User: How does a binder grip a surface where greasy side chains lie among charges and exposed loop backbone? That is the problem posed by this site on the hydrogenase 2 maturation protease from Desulfotomaculaceae, and I am starting from a 90-residue helical minibinder.

Target: MDQENSKKIFVIGVGNLLLGDEGIGIHLIQAMKKERLPRYVELVDGGTAGIDLLYWLEEADYAIIVDCVEAGAEPGAIFRVPGDELLIKSKGQLISLHDINLSEVLLLATKMNKLPPTIIFGIQPEAIGYQTELSPTLQNTLPRLMQLIKKEILKIFA

Starting binder: MLFRFFRKTRKERRFYELVEVIEEIAEDAGIDEDELDRKLKKWEKLRDNKEILTSAIKLIKSWLANEDPAASLRRFLDKVDEKYEEKFGR

Computed backbone of the complex, before any changes:
């Protein structure tokens, strides 16, 4: 009866905290936990991604995914891409035989009819290597990224 | 102690999501449901086996690439039997 009580926005950060800027999605989640957010928003540490992302996609009414993306842009550039557009652009590139990457998970969710409305925020890295800290560039990008995500959240049920 | 619970929960979720995907692939391939169920029950007892996991990932990627999954599915099911026999056989 009361279906609005079951509605959920998942903000899912993916990445690897041990590889510098590749951890931007996880750092974002950690920073957003300090913020006051609506009760219908859940923050998810998605780790290095993989098949278990399907669990949260199945549960979400709307998904916001934050990931490090190599796009050849200036370091710290932020891209906002609908999840179904990422599927089209990444078709046919199944390179790893040891794990399932984000675009493969999104394609899988689509084939299984489990992909909710999804927006992906991609951030161009400056430095990837064995370190736990974001580069200064991505540290400076983080507040703007947080504001963009908060705006996205407010639009979803407006 | 909270870390213990979180690891078990995430690992458990990964396994059952993989099973759900493989059930979908097997339905497309028309495999006998009873055979599939027996193999998945064997796999549940071996869910940390890395060779089986690698075979499962290859099967899923074959399906995502629109390749005929029948051969990859058979290889996966055979790997499950192989590893089950190695651990519990005789």
């Amino acid at each position: 009866m009361d279906q609005e009580n079951s509605k959920k926005i998942f903000v899912i950060g993916v990445g690897n905290l041990l590889l510098g800027d590749e951890g931007i999605g996880i750092h974002l989640i950690q920073a957003m936990k300090k913020e006051r957010l609506p009760r219908y928003v859940e923050l998810v540490d998605g780790g290095t991604a993989g098949i278990d992302l399907l669990y949260w996609l199945e549960e979400a009414d709307y998904a916001i995914i934050v990931d490090c993306v190599e796009a050849g842009a200036e370091p710290g550039a932020i891209f906002r891409v609908p999840g179904d557009e990422l599927l089209i652009k990444s078709k046919g590139q199944l390179i790893s035989l040891h794990d399932i990457n984000l675009s493969e998970v999104l394609l899988l969710a689509t084939k299984m009819n489990k992909l909710p409305p999804t927006i992906i925020f991609g951030i161009q890295p400056e430095a990837i290597g064995y370190q736990t800290e974001l580069s200064p560039t991505l540290q400076n990008t983080l507040p703007r990224l947080m504001q963009l995500i908060k705006k996205e959240i407010l639009k979803i049920f407006a | 102690m909270l870390f213990r619970f979180f690891r078990k929960t995430r690992k458990e979720r990964r396994f059952y999501e993989l099973v759900e995907v493989i059930e979908e692939i097997a339905e497309d391939a028309g495999i006998d449901e009873d055979e599939l169920d027996r193999k998945l029950k064997k796999w549940e007892k071996l869910r940390d086996n890395k060779e089986i996991l690698t075979s499962a990932i290859k099967l899923i990627k074959s399906w995502l690439a629109n390749e005929d999954p029948a051969a990859s599915l058979r290889r996966f099911l055979d790997k499950v039997d192989e590893k089950y026999e190695e651990k519990f056989g005789r």

Model: It has to cover the nonpolar patches while giving partners to the polar groups it buries. All structures and binding effects here are computed, and none is measured. In the starting model, binder helix 1 lies along target I51, L54 and Y55 and reaches M112. Binder helix 3 runs from the target's S96 to I100 loop to its helix bearing E104, L107 and L108. The starting binder is the first incumbent, the best design so far, and each mutant is built on the incumbent and compared with it.

User: Does E17F/N66Y give the target a stronger predicted partner?

Model: No, a weaker one is predicted. In binder helix 1, E17 rests on target L54 and Y55, close to the like charge of E58. Phenylalanine removes that charge but leaves Y55 for L108, M112 and K114. In a binder loop, tyrosine trades N66's hydrogen bond to target K111 for contact with K91. Binder R10 also loses its bond to the target's D45 backbone. Either substitution could be responsible.

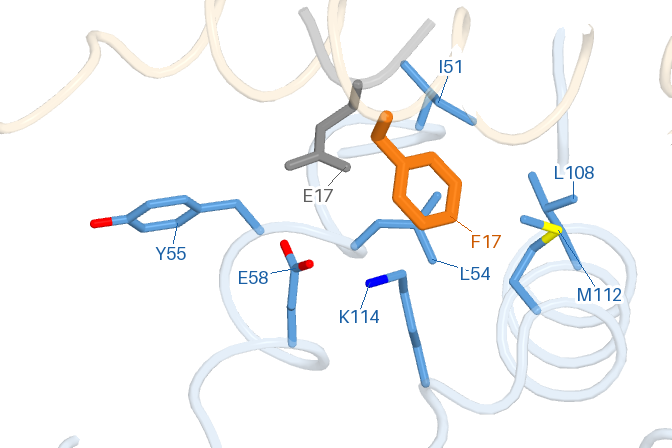
E17F near target L54, Y55, E58 and M112, with the old side chain gray, the new one orange and target residues blue. In every panel, a dashed line is a polar contact in that particular model; the text goes by what most predictions agree on, which may be fewer bonds.

User: Is K61R predicted to bind less well than the incumbent?

Model: No, better binding is predicted, and it becomes the incumbent. Like lysine, this helix 3 arginine hydrogen-bonds to the backbone of target S96 and D99 and forms a salt bridge with E104. Some packing on I100 goes, but binder T54 gains a bond to the target's L97 backbone and binder E24 reaches M112. Arginine's broad guanidinium group may bridge these oxygens more comfortably.

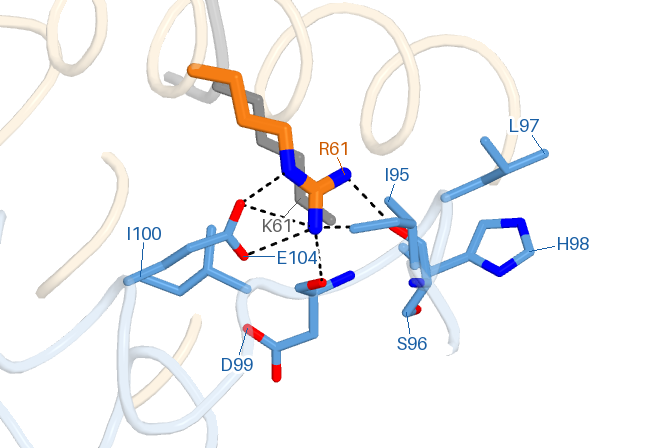
K61R among target S96, D99, I100 and E104.

User: Indicate whether E20R/L64V raises, lowers or preserves predicted binding.

Model: It preserves it, so the incumbent stays. In helix 1, E20 pairs with target K114 but sits near E58. Arginine reverses this, plausibly an even exchange. In helix 3, valine still touches target L107 and L108, as leucine does.

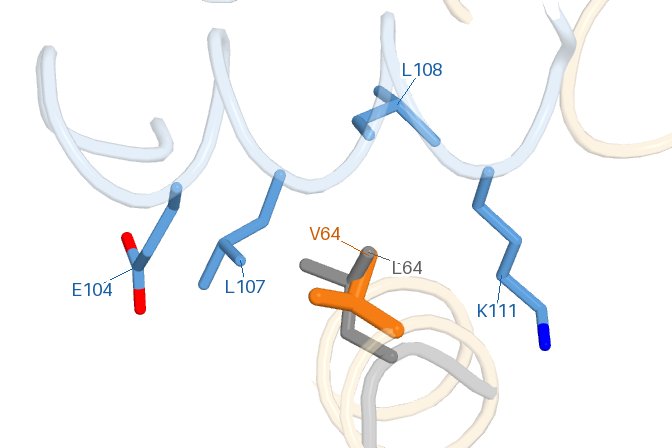
L64V beside target L107 and L108.

User: Is modelled binding worse or better with T54L/R61E?

Model: Far worse, and the model cannot place the binder with confidence. In the incumbent, T54 bonds to the target's L97 backbone and R61 engages the loop backbone and E104. Glutamate would face that acid and those carbonyls with no hydrogen to donate. It is the likelier culprit, though the pair does not isolate it.

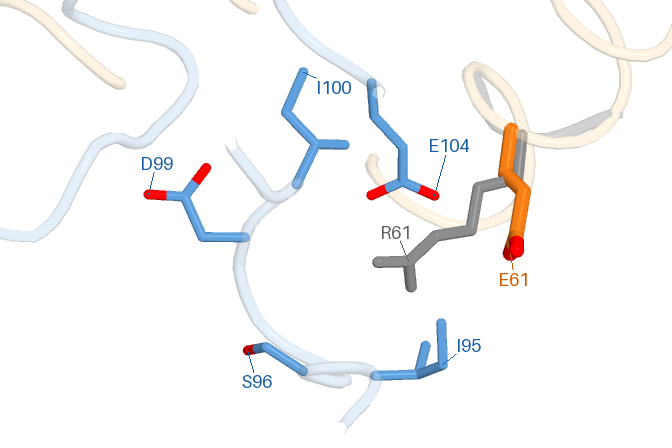
R61E laid onto the earlier design's pose, near target S96, D99 and E104.

User: What's the predicted binding outcome of I57S?

Model: A large reduction. I57, in helix 3, lies against target H98, D99 and I100. Serine keeps only H98, adding a bond to its backbone, while binder T54 loses its bond to L97. A small polar group apparently cannot replace the nonpolar bulk filling this loop.

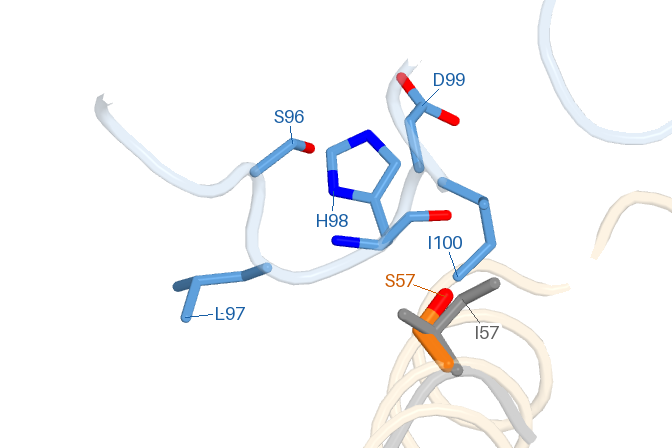
I57S against target H98, D99 and I100.

User: Is R7A/E24R expected to make a stronger partner?

Model: No, an equivalent one, and it is not kept. Binder loop position 7 has no lasting target contact as arginine or alanine. Position 24, in helix 1, touches target M112 with either charge, suggesting that charge matters little there.

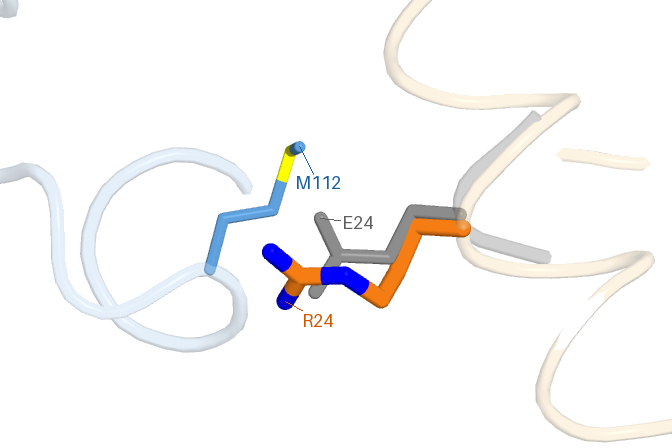
E24R beside target M112.

User: Is weaker binding expected from E17M/E86R?

Model: No, better binding is expected, and both substitutions carry forward. Methionine keeps E17's contacts with target I51, L54 and Y55 without putting a negative charge near E58. A flexible nonpolar chain may fit where the rigid phenylalanine shifts away. Binder L53 and I57 also gain contact with target H98 and L97, respectively. Position 86, in helix 4, stays clear of the target, so M17 is the likelier contributor, but it is not tested alone.

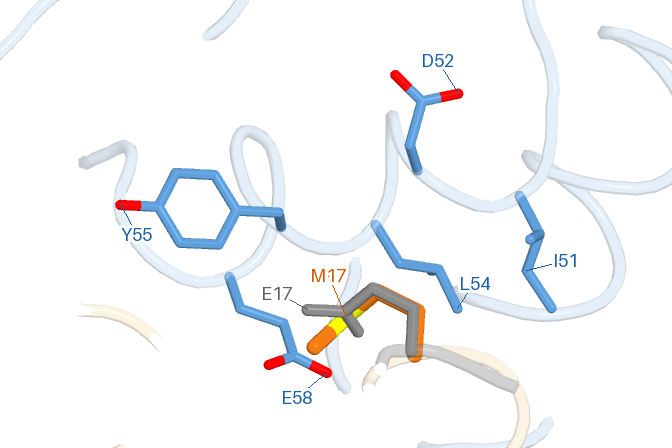
E17M against target I51, L54, Y55 and E58.

User: Does E24D raise, lower or preserve computed binding?

Model: It preserves it, leaving the incumbent in place. The shorter aspartate only grazes target M112, while the backbone of binder F5 gains a bond to Y55. The M112 contact from position 24 seems dispensable.

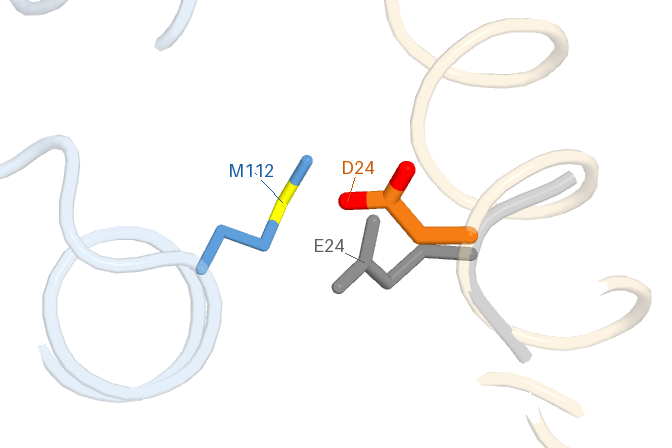
E24D near target M112.

User: Is predicted binding worse or better with E20P/L53V?

Model: Worse. Proline gives up the salt bridge to target K114 and hardly reaches M112, while valine in helix 3 still meets H98. Binder R10, R13 and I57 lose packing on target D52, W56 and L97, respectively. Proline lacks the backbone NH a helix needs and may distort helix 1, although valine could contribute too.

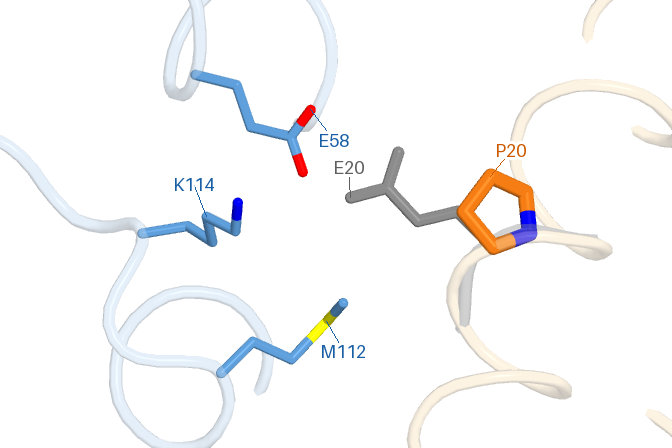
E20P near target E58, M112 and K114.

User: What does the model give for R4N/R10Q?

Model: No meaningful shift in predicted binding, so neither is kept. Loop residue R4 loses its salt bridge to target E59. In helix 1, glutamine replaces R10's salt bridge to target D52 and bond to the D45 backbone with a hydrogen bond to D52. A neutral polar partner may be enough there.

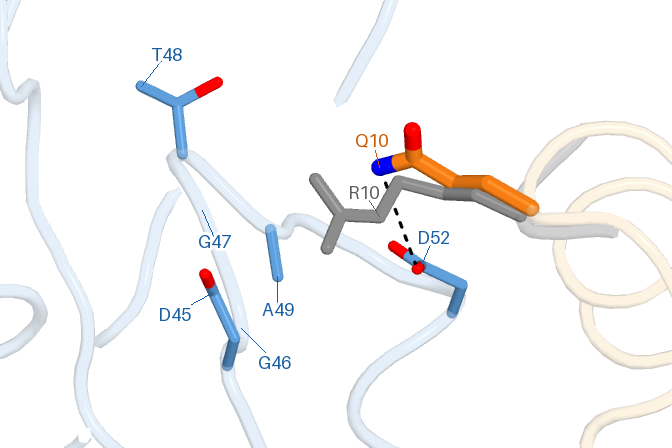
R10Q near target D45 and D52.

User: Could you check whether I57L makes a stronger predicted partner?

Model: It is predicted to make a weaker one. Leucine keeps target H98, D99 and I100 but loses L97, and binder K50 and T54 both lose their contacts with H98. Since leucine and isoleucine are equal in size, the loop seems to need isoleucine's shape, branched near the backbone, as well as its bulk.

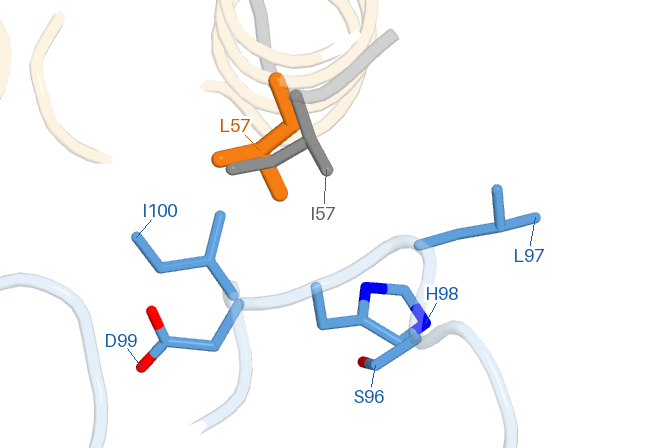
I57L against target L97, H98, D99 and I100.

User: Would T54M be expected to bind less well?

Model: No, comparable binding is expected, and T54 stays. In the incumbent, threonine hydrogen-bonds to target H98. Methionine instead lies against L97 and H98, and binder R14 loses its salt bridge to D99. The added packing may offset the lost polar contacts.

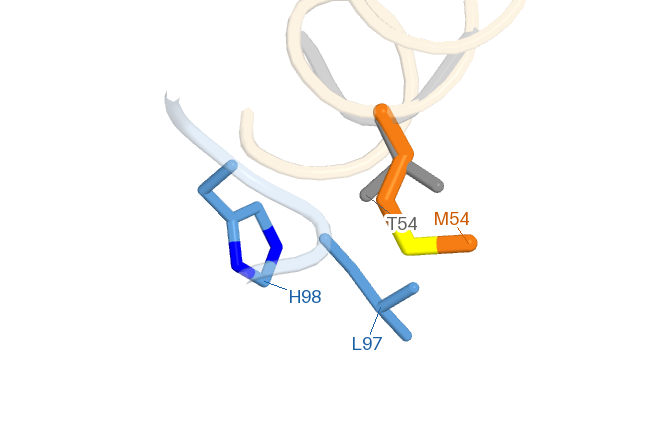
T54M beside target L97 and H98.

User: Indicate the predicted effect of E20A: is binding raised, lowered or preserved?

Model: Preserved, with no change of incumbent. Alanine drops both the attraction to target K114 and the repulsion from E58, and scarcely meets M112. Binder F5 picks up Y55. This suggests that the proline mutant's trouble comes from something other than the missing salt bridge.

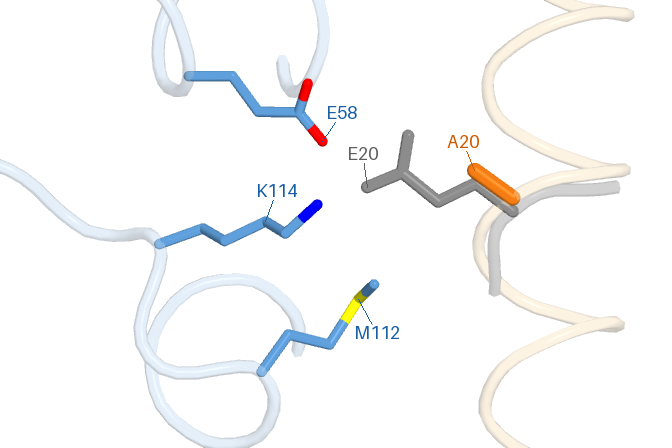
E20A near target E58, M112 and K114.

User: Is expected binding worse or better with R4E/R13E?

Model: Worse. Position 4 loses its salt bridge to target E59, a loss tolerated in the asparagine mutant. In helix 1, R13 lies across target Y55 and W56, whereas glutamate only brushes Y55 and D52. Losing that aromatic contact probably hurts, and both new acids may be unwelcome near the target's own.

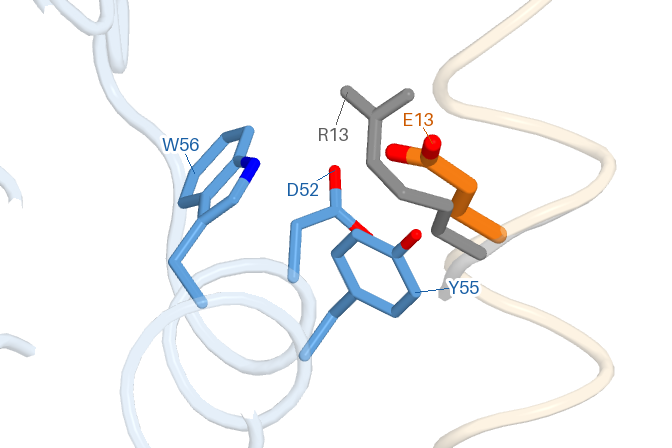
R13E near target D52, Y55 and W56.

User: What's the computed binding outcome of R7P/L64I?

Model: An improvement, and this mutant becomes the incumbent. Proline in the binder loop settles on target Y55, where neither arginine nor alanine holds a contact. Isoleucine keeps leucine's contacts with target E104, L107 and L108. Binder R10 gains target G47 and a bond to T48, and R61 gains I100. Proline may steady the loop against the aromatic ring, or isoleucine may seat helix 3 better; their shares cannot be separated.

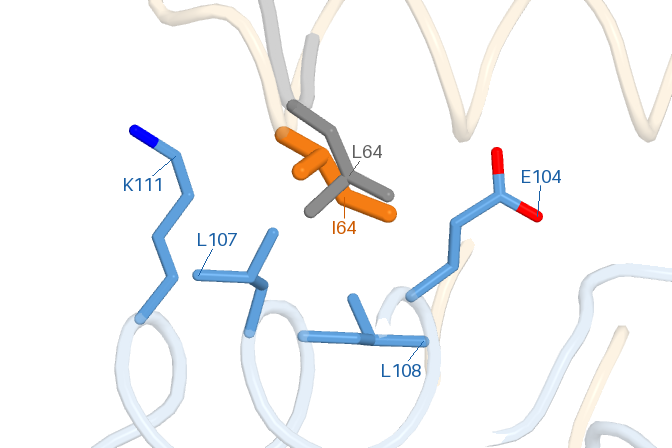
L64I against target E104, L107 and L108.

User: Does E24H/R38E offer the target a stronger partner in the model?

Model: No, an equivalent one, so it is set aside. Histidine touches target M112 just as glutamate does, again suggesting a tolerant position. Position 38, in helix 2, makes no steady target contact with either charge.

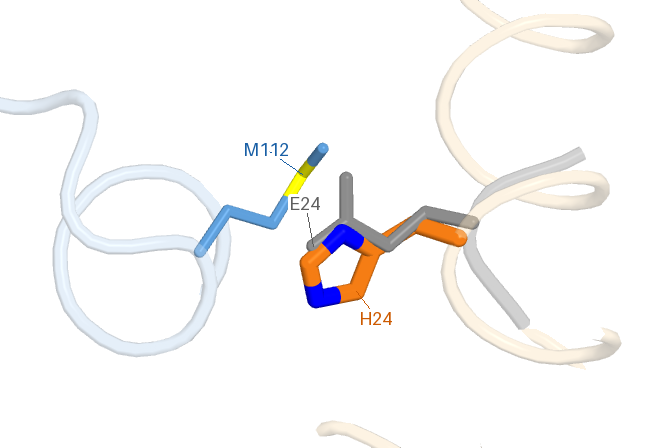
E24H beside target M112.

User: Is T54V/D78R predicted to weaken binding?

Model: No, comparable binding is predicted, and the incumbent stands. Valine exchanges the hydrogen bond to target H98 for packing on L97, and binder R10 slips off G47. Position 78, in helix 4, stays out of contact. As with methionine, threonine's hydroxyl appears replaceable.

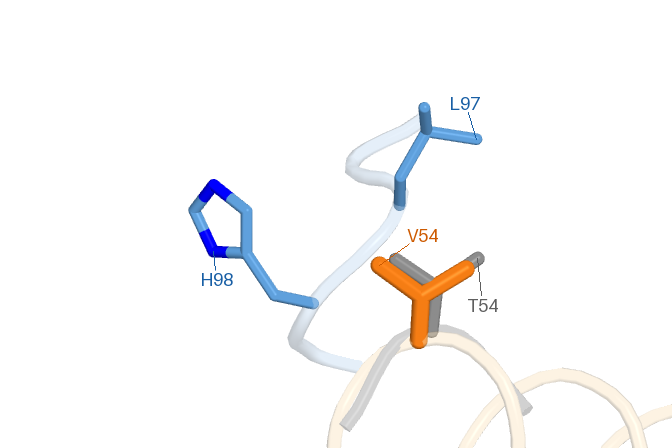
T54V beside target L97 and H98.

User: Does W63F raise, lower or preserve predicted binding?

Model: It preserves it, so W63 stays. This helix 3 tryptophan covers target L108, K111 and M112. Phenylalanine loses M112 but keeps the others, along with the backbone hydrogen bond to K111. Binder N66 loses its bond to K111, and R10 and R61 shed some packing. The smaller ring apparently covers enough.

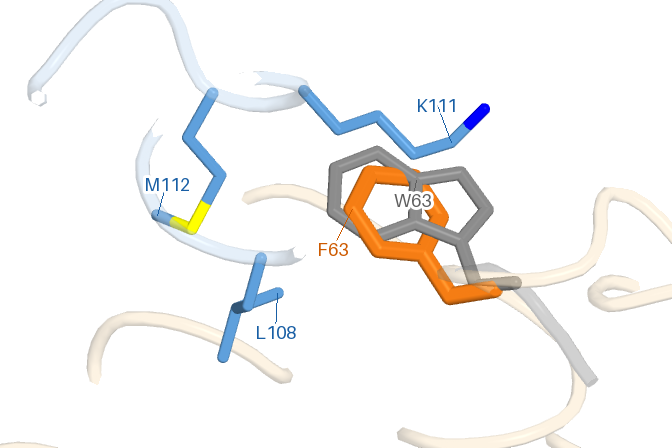
W63F against target L108, K111 and M112.

User: Which design comes out best overall?

Model: The one carrying R7P/E17M/K61R/L64I/E86R. It is predicted to bind far better than the start, with a confidently modelled interface.

Final binder: MLFRFFPKTRKERRFYMLVEVIEEIAEDAGIDEDELDRKLKKWEKLRDNKEILTSAIKLIRSWIANEDPAASLRRFLDKVDEKYERKFGR

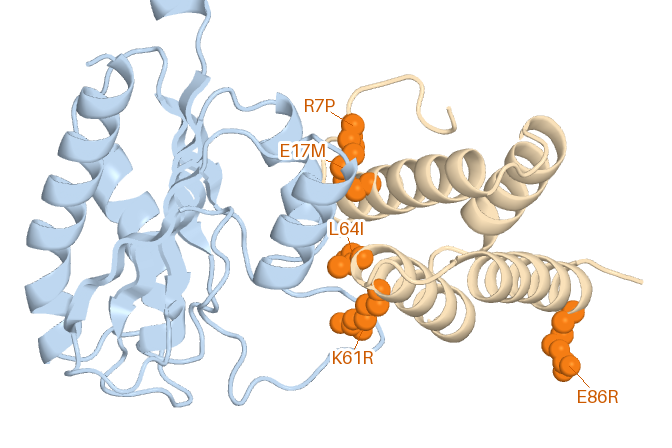
The final complex, with the target pale blue, the binder pale orange and side chains that differ from the start as orange spheres.

User: What does this target want from a binder?

Model: The predictions favor a close fit between binder helix 3 and the target's S96 to I100 loop. The clearest preferences are isoleucine at binder position 57 and arginine at 61, which reaches both the loop backbone and target E104. Beside them, an aromatic ring at 63 and a branched nonpolar residue at 64 cover the patch around target L108.

On the other side of the site, they favor methionine at binder position 17 over target I51, L54 and Y55, arginine at 13 across Y55 and W56, and loop proline at 7 against Y55, though each is judged alongside another substitution. Binder positions 10, 20, 24 and 54 accept some variety, and extra salt bridges at the edge seem to count for little.

The predictions argue against serine or leucine at 57. With less certainty, since these come from paired substitutions, they also disfavor an acid at 61, acids at 4 and 13, proline within helix 1, and bulky aromatics at 17 and 66.